Mutating a nanobody against 2-hydroxychromene-2-carboxylate isomerase

The target, 2-hydroxychromene-2-carboxylate isomerase from an Alphaproteobacteria bacterium: MSDDKRYIDYYFCLNSPWVYLAQKRLEEIASNNQATIRYFPVDLREMMLRLIGHDDPPARSDLHKAYGKLEMQRWAKRYGLPLSEKPDYYPVSQKRAACMVAAADRFGWDPAPLVFALPRACWAEDRDINDWKTLTAIAEECGFPGDVLVQAAQDSAVLEEFEDNTNRALDRGVFGIPSYVLDGEIFWGQDRLEFLDFRLTEAA

The starting nanobody binder, numbered sequentially along its chain: EVQLVESGGGLVQAGGSLRLSCAASGSISSANALGWYRQAPGKQRVVVASINSGGITIYSNSVKGRFTISRDNAKNTVYLQMNSLKPEDTAVYYCWLWAPSGRQYWGQGTQVTVSS

The two are predicted to dock like this:
């Protein structure tokens, strides 16, 4: 076996519709190119605070918001995925969900099912991903021992790992999510997955 | 399939210690996780300690610092050392194994009773 495995370092948040919509495509790109995805959930609000001195999202015009909504529906249709126009629990803190993913990773369990199911719960199922009982149920639906994972997600070592992910993202030049990093090259936005795929194929 | 048999339960005074053992009928080395749950009378079964294949452990806050989970892959056995026992620790303790297939296996349980 070779030591030259290709890694896609993935920086993301669990309340993002783009993380939901693109997860299966990201997995397909990785699989087709024998690349391994490494999952780094990050604290976007903390990133913004450190990058620009505040954590308020920039105001977007009504025209930009309408285009963003159009793009979400366009991509949802392209991927054949359900999408709520007005999710019942958005905006929602993603920190507990992020710690569920970090806990799975720390325990050596593949977090990919969670990275898909958690934002789907928010954007397609009208579920509260800040609620521990809901998080337990989602973990069980993904085939995890939900109560073990919820207990792990509250461990100080997992919280520290979540904070370290954010520090590491900033050190690597990540400034927004979702971001995919291959050999130090950043691809920002799920609509840049085609360039990630091209870059992986080009190196083959 | 995997069978799990607990032993080492009993009656103990508050402040005392017990060591629970769980013998598995097959190899535990590839299990996703092993652990101990407990169920107090009239309550739901809850996880108190777990350990993955790499030796990473997680404890509930109520037992952290007092209980230690360990495993012996050569003997296909998982242990729970319980120190500084309190009456609140009174429960049936169940061994648990999460197999690579995704299936979960449970032992029959062993009673731990902590008296004041």

All structures and binding effects described here come from computational prediction, and none from laboratory measurement.

1. What does N32D/N52T/I58L do to the starting binder? Result: Predicted binding is reduced. In CDR1, Asp32 still touches target Trp109 but loses the backbone hydrogen bond that Asn32 makes to it. In CDR2, Thr52 likewise stays against target Phe107 without bonding to its backbone, while Leu58 keeps the partners of Ile58. The lost hydrogen bonds are a plausible cause, though no mutation is isolated. The starting sequence remains the working design.

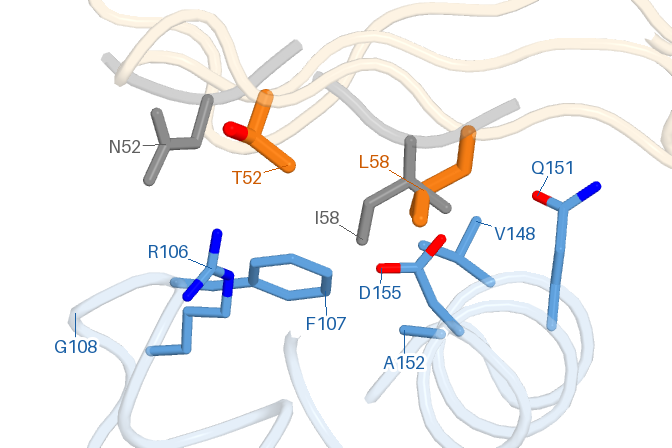
I58L and N52T near target Phe107, Gln151 and Ala152, with old side chains in gray, new ones in orange and target residues in blue. Each close-up shows one of several predicted models, with close polar atoms joined by dashes; only those that persist from model to model count as bonds in the text.

2. How does W98H, in CDR3, fare alone? Result: The predicted effect is strongly negative. Binder Trp98 lies against target Trp109, Phe144 and Pro145. Histidine keeps the proline contact and bonds to the backbone of target Gly143, but leaves both aromatic residues, and binder Asn32 loses its hydrogen bond. A small polar ring seems a poor cover for this hydrophobic patch.

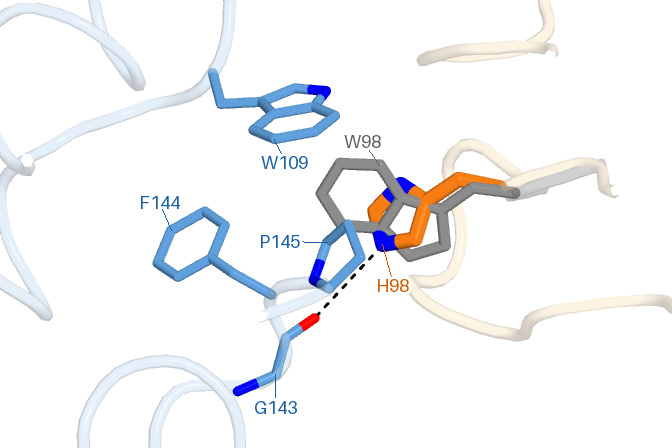
W98H beside target Trp109, Gly143, Phe144 and Pro145.

3. What happens with the pair I56R/W98H? Result: It is expected to reduce affinity greatly. Besides changing the ring at 98, it puts a charge in place of binder Ile56, which rests on target Arg106 and Phe107. The variant cannot be placed reliably on the target, so its new contacts are unknown.

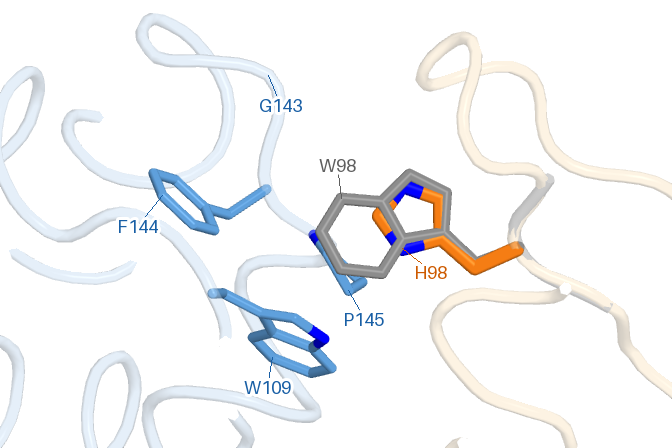
W98H near target Trp109, Phe144 and Pro145, with the variant laid onto the earlier design's pose.

4. What follows from the aromatic mutations N32F/S50W? Result: Predicted binding is sharply reduced. Binder Ser50 only grazes target Phe107 and Val148, whereas Trp50 presses against these and target Gln151. However, Phe32 loses the backbone hydrogen bond to target Trp109 and scarcely reaches it, and binder Val47 and Ile56 also lose contacts. These losses may outweigh the gain, but either mutation could be responsible.

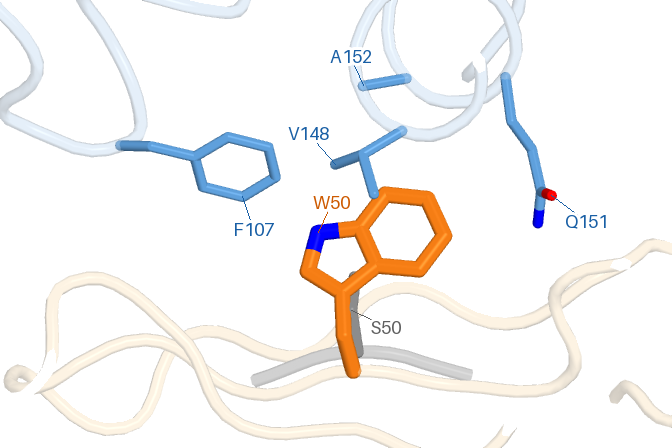
S50W among target Phe107, Val148, Gln151 and Ala152.

5. How does A33Q/N52K/I58L compare with the working design? Result: The predicted effect is strongly negative. No dependable bound structure emerges. Binder Ala33 and Asn52 ordinarily sit against target Trp109 and Phe107, respectively, so the longer glutamine and lysine may crowd that surface, although this is only an inference.

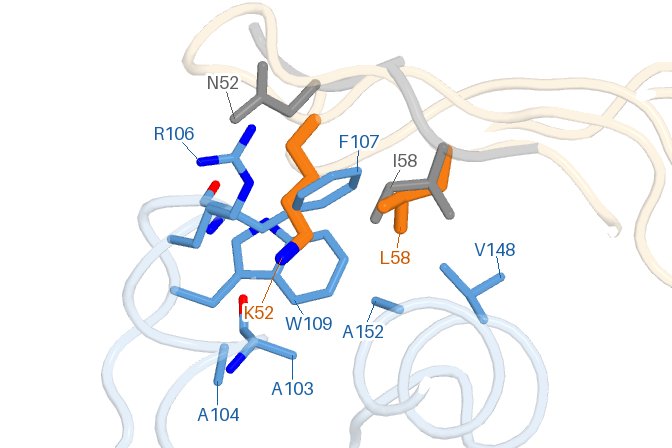
I58L and N52K overlaid on the earlier design's pose, near target Arg106, Phe107 and Ala152.

6. What is the effect of N32D/A33R/S50L? Result: A large reduction in affinity is expected. Charged residues replace binder Asn32 and Ala33, both neighbors of target Trp109, and leucine enlarges position 50. Charge beside that ring may be unfavorable, but the modelled complex is too uncertain to show a cause.

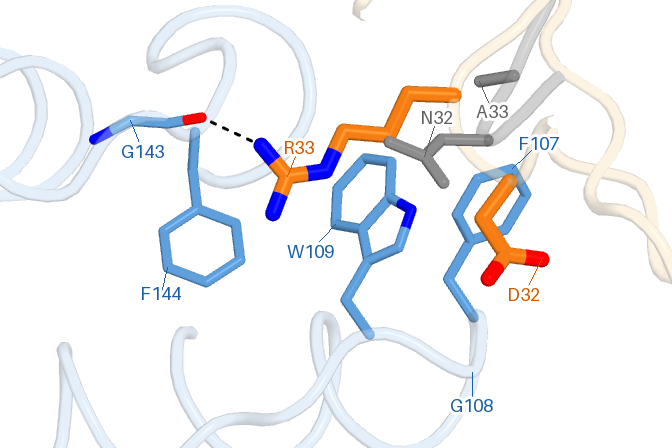
A33R and N32D near target Phe107, Gly108 and Trp109.

7. Does A33G/I58D/W98L change predicted binding? Result: It is greatly reduced. The mutations remove the methyl group facing target Trp109, put a charge where binder Ile58 meets target Phe107, Gln151 and Ala152, and take away the ring at 98. Weaker hydrophobic packing is a reasonable guess, with no trustworthy structure to confirm it.

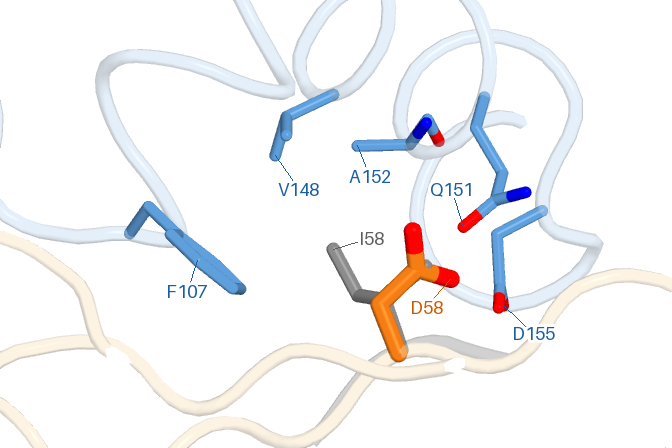
I58D overlaid on the earlier design's pose, near target Phe107, Gln151, Ala152 and Asp155.

8. What does N52Y do by itself? Result: The predicted effect is strongly negative. Binder Asn52 both touches target Phe107 and hydrogen-bonds to its backbone, and with tyrosine the binder finds no convincing placement. The short amide probably supplies a geometry that the long ring cannot reproduce.

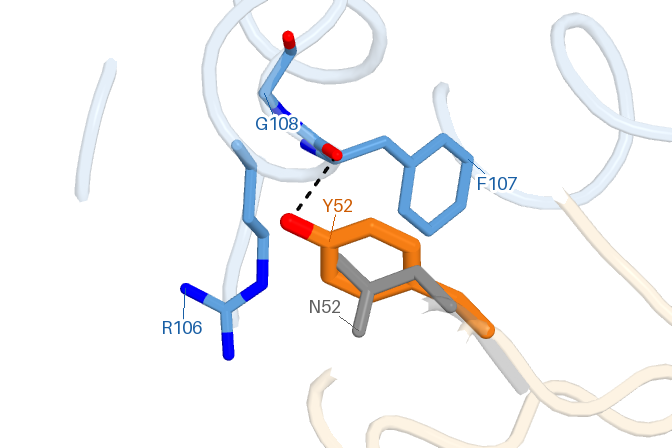
N52Y beside target Arg106, Phe107 and Gly108.

9. How does the single mutation N32S fare? Result: It is expected to reduce affinity. Binder Ser32 preserves the backbone hydrogen bond to target Trp109 but loses asparagine's packing against that residue. This suggests that the side chain at 32 contributes something beyond the bond.

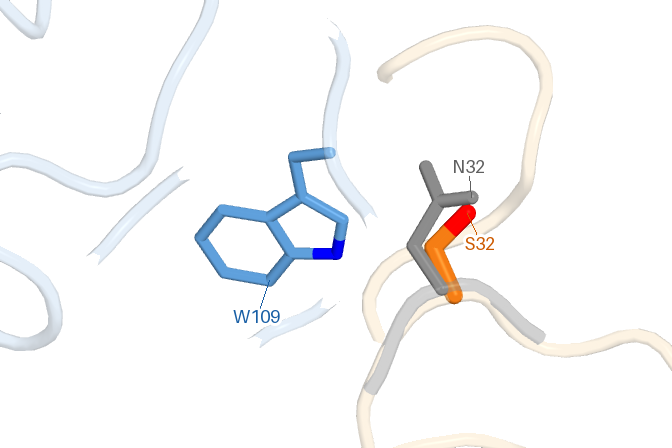
N32S next to target Trp109.

10. What comes of N52R/I58L/Y59M, all in CDR2? Result: Predicted binding is much reduced, and the new contacts cannot be assigned reliably. Binder Tyr59 only brushes target Gln151, and I58L is chemically conservative. Replacing Asn52 at target Phe107 is therefore the likeliest cause, in line with variant 8, though it is not isolated here.

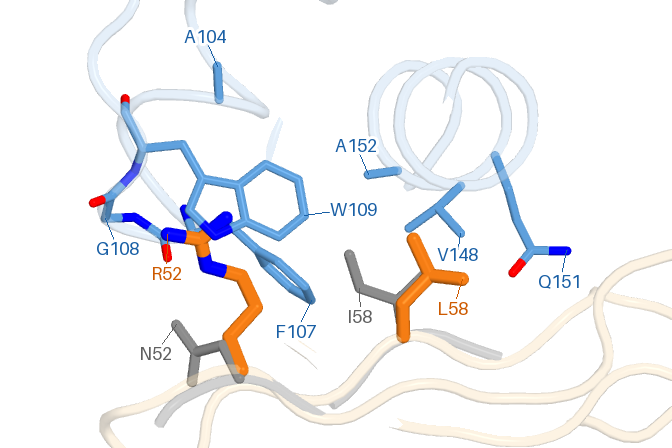
I58L and N52R overlaid on the earlier design's pose, near target Phe107, Trp109 and Gln151.

11. What is the effect of S50Y? Result: Predicted binding is improved. Where binder Ser50 hardly reaches the target, Tyr50 lies against target Val148 and hydrogen-bonds to its backbone. Binder Gln104 also meets target Pro145, while Ala33 and Val47 in the binder give up some packing. Engaging the target helix more closely appears to outweigh those losses, and S50Y enters the working design.

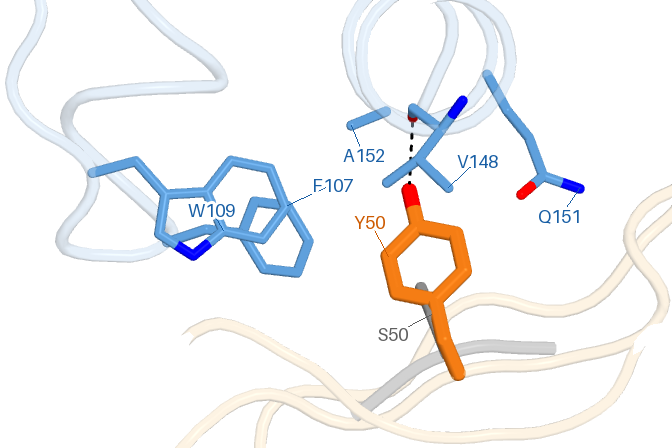
S50Y near target Phe107, Val148 and Gln151.

12. With Tyr50 in place, what does I56F do? Result: The predicted effect is strongly negative. Binder Ile56 contacts target Arg106 and Phe107, but the phenylalanine variant has no reliable bound arrangement, so contacts do not explain the loss in this background. The working design keeps Ile56.

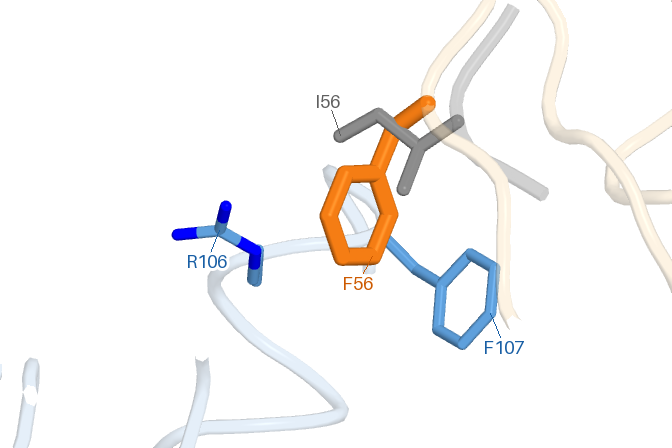
I56F beside target Arg106 and Phe107.

13. How does Y50T/S101D compare? Result: It is expected to enhance affinity. Binder Thr50 gives up tyrosine's hydrogen bond but still touches target Val148. The binder's framework residue Val47 regains contact with target Asp147 and Val148 and makes a backbone hydrogen bond to target Gln151, although binder Asn32, Ile58 and Gln104 lose some packing. Position 101 has no stable target contact before or after. The compact threonine may let the framework settle closer, but the two effects cannot be separated. Both mutations are carried forward.

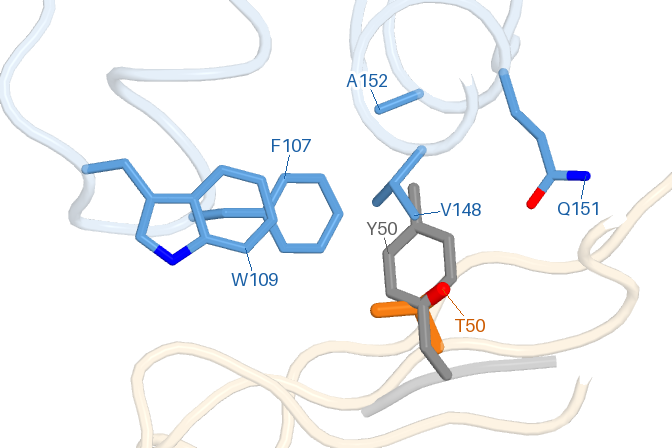
Y50T near target Phe107, Val148 and Gln151.

14. What does L34M/I56R/W98H do in this background? Result: Predicted binding is greatly reduced. Binder Arg56 bonds to the backbone of target Arg106 and retains contact with target Phe107, while position 34 stays out of the interface. His98 again bonds to target Gly143 and leaves target Trp109 and Phe144. As in variant 2, added hydrogen bonding seems unable to replace that aromatic packing.

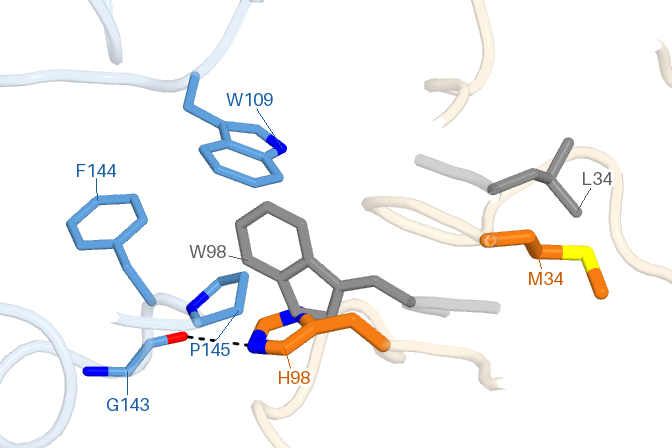
W98H and L34M, shown with target Trp109, Gly143, Phe144 and Pro145.

15. What happens with I58V/Y59L? Result: Predicted binding is essentially unchanged. Binder Val58 keeps target Phe107, Gln151 and Ala152 and adds target Asp155, while Leu59 remains as peripheral as the tyrosine. A smaller branched side chain appears sufficient at 58. Neither mutation is kept.

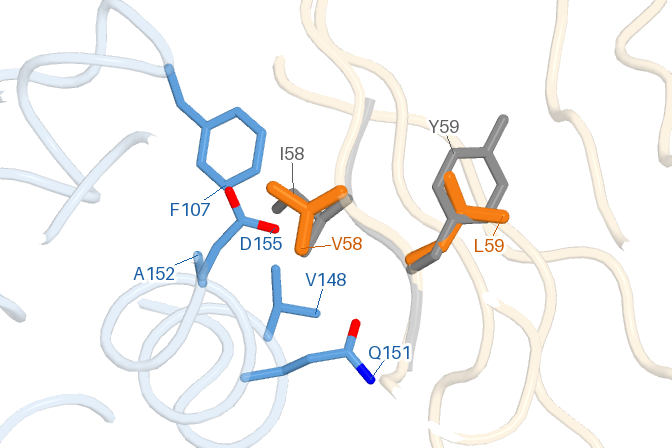
I58V and Y59L near target Phe107, Gln151, Ala152 and Asp155.

16. How does I56F/W98F/P100N fare? Result: The predicted effect is positive. Binder Phe56 keeps target Arg106 and Phe107 and extends to target Ala157. Phe98 preserves tryptophan's contacts with target Trp109, Phe144 and Pro145, and position 100 makes no lasting contact in either form. Binder Asn32, Thr50 and Ile58 also gain packing. Since I56F alone is strongly unfavorable in variant 12, its effect probably depends on context, perhaps Thr50 or the CDR3 changes. No single mutation can take the credit, and all three join the working design.

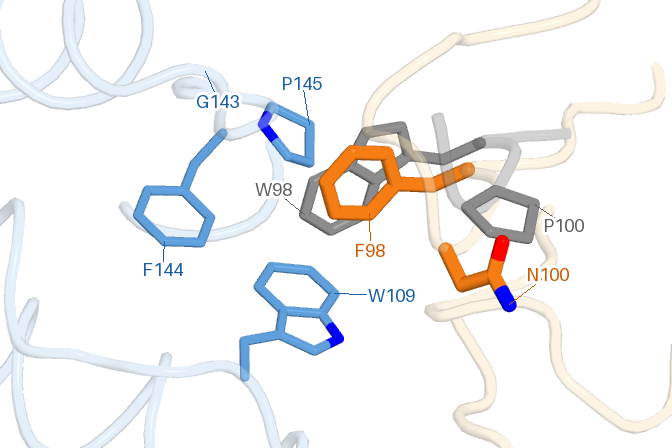
W98F and P100N, shown with target Trp109, Phe144 and Pro145.

17. What follows from T50S/F56I/G102F? Result: Affinity is expected to be much reduced. Binder Ser50 retains only a glancing touch on target Phe107 and Val148, and Ile56 falls short of target Ala157. Phe102 gains packing against target Gly143 and Phe144. The thinner CDR2 contacts may explain the loss, though replacing a flexible glycine could also strain CDR3.

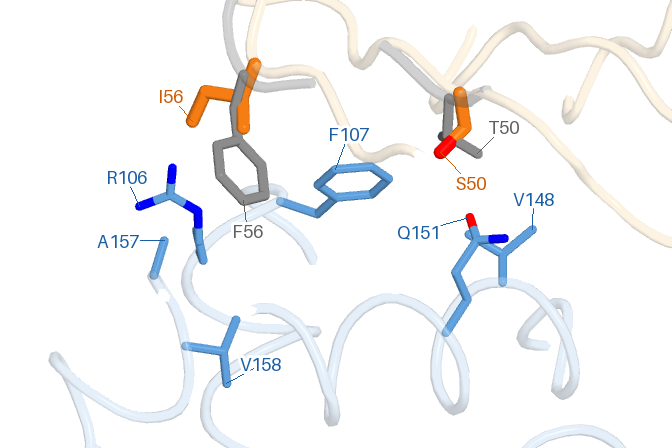
F56I and T50S near target Arg106, Phe107, Val148 and Ala157.

18. What is the effect of F56L/F98L/Q104H? Result: Predicted binding is sharply reduced. Binder Leu56 misses target Ala157, and Leu98 holds target Pro145 but loses Trp109 and Phe144. Binder Ile58 also leaves target Asp155, while His104, like glutamine, only skims Pro145. The leucines seem to lack the reach and flat surface of the rings, although their separate costs are unknown.

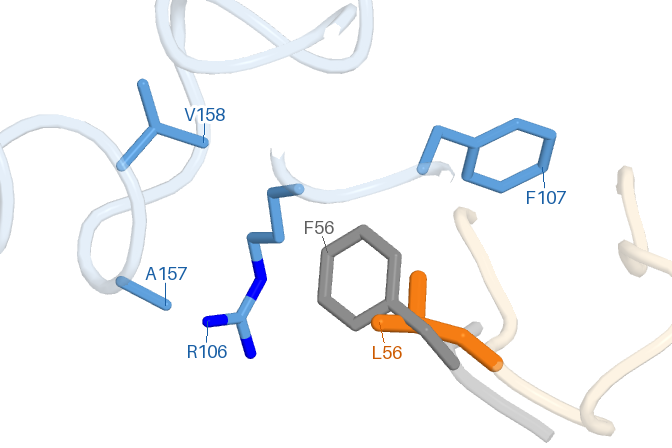
F56L near target Arg106, Phe107 and Ala157.

The best design is variant 16, which differs from the start by S50T/I56F/W98F/P100N/S101D. Its predicted binding is greatly improved over the starting binder's, and its interface is modelled with confidence.

Its sequence: EVQLVESGGGLVQAGGSLRLSCAASGSISSANALGWYRQAPGKQRVVVATINSGGFTIYSNSVKGRFTISRDNAKNTVYLQMNSLKPEDTAVYYCWLFANDGRQYWGQGTQVTVSS

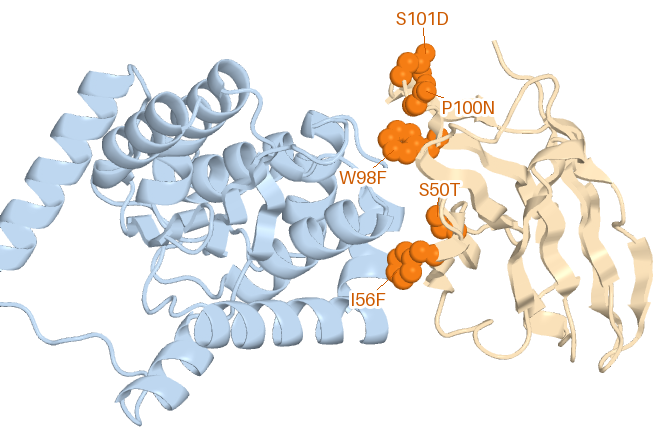
The whole final complex, with the target in pale blue, the binder in pale orange and side chains that differ from the start as orange spheres.

Against this target, the predictions favor a binder that covers two hydrophobic areas. The target loop residues Trp109, Phe144 and Pro145 are best met by phenylalanine or tryptophan at binder position 98. The helical surface around target Phe107, Val148 and Ala152 suits isoleucine or valine at 58 and a residue at 50 that reaches Val148, such as threonine or tyrosine. Phenylalanine at 56 extends the coverage to target Ala157, but is favored only as tested alongside Thr50 and the altered CDR3.

The favored designs also keep binder Asn32 against target Trp109 and binder Asn52 bonded to the backbone of target Phe107. Other contacts persist without being tested by mutation: binder Tyr37 hydrogen-bonds to target Asp147, Val47 makes a backbone bond to target Gln151, Lys64 forms a salt bridge with target Asp155, and Trp96 rests on target Pro145 and Val148. The predictions argue against replacing either asparagine and against histidine at 98. On the less direct evidence of combined mutations, they also disfavor leucine at 98, replacements for Ala33, and charge at 56 or 58.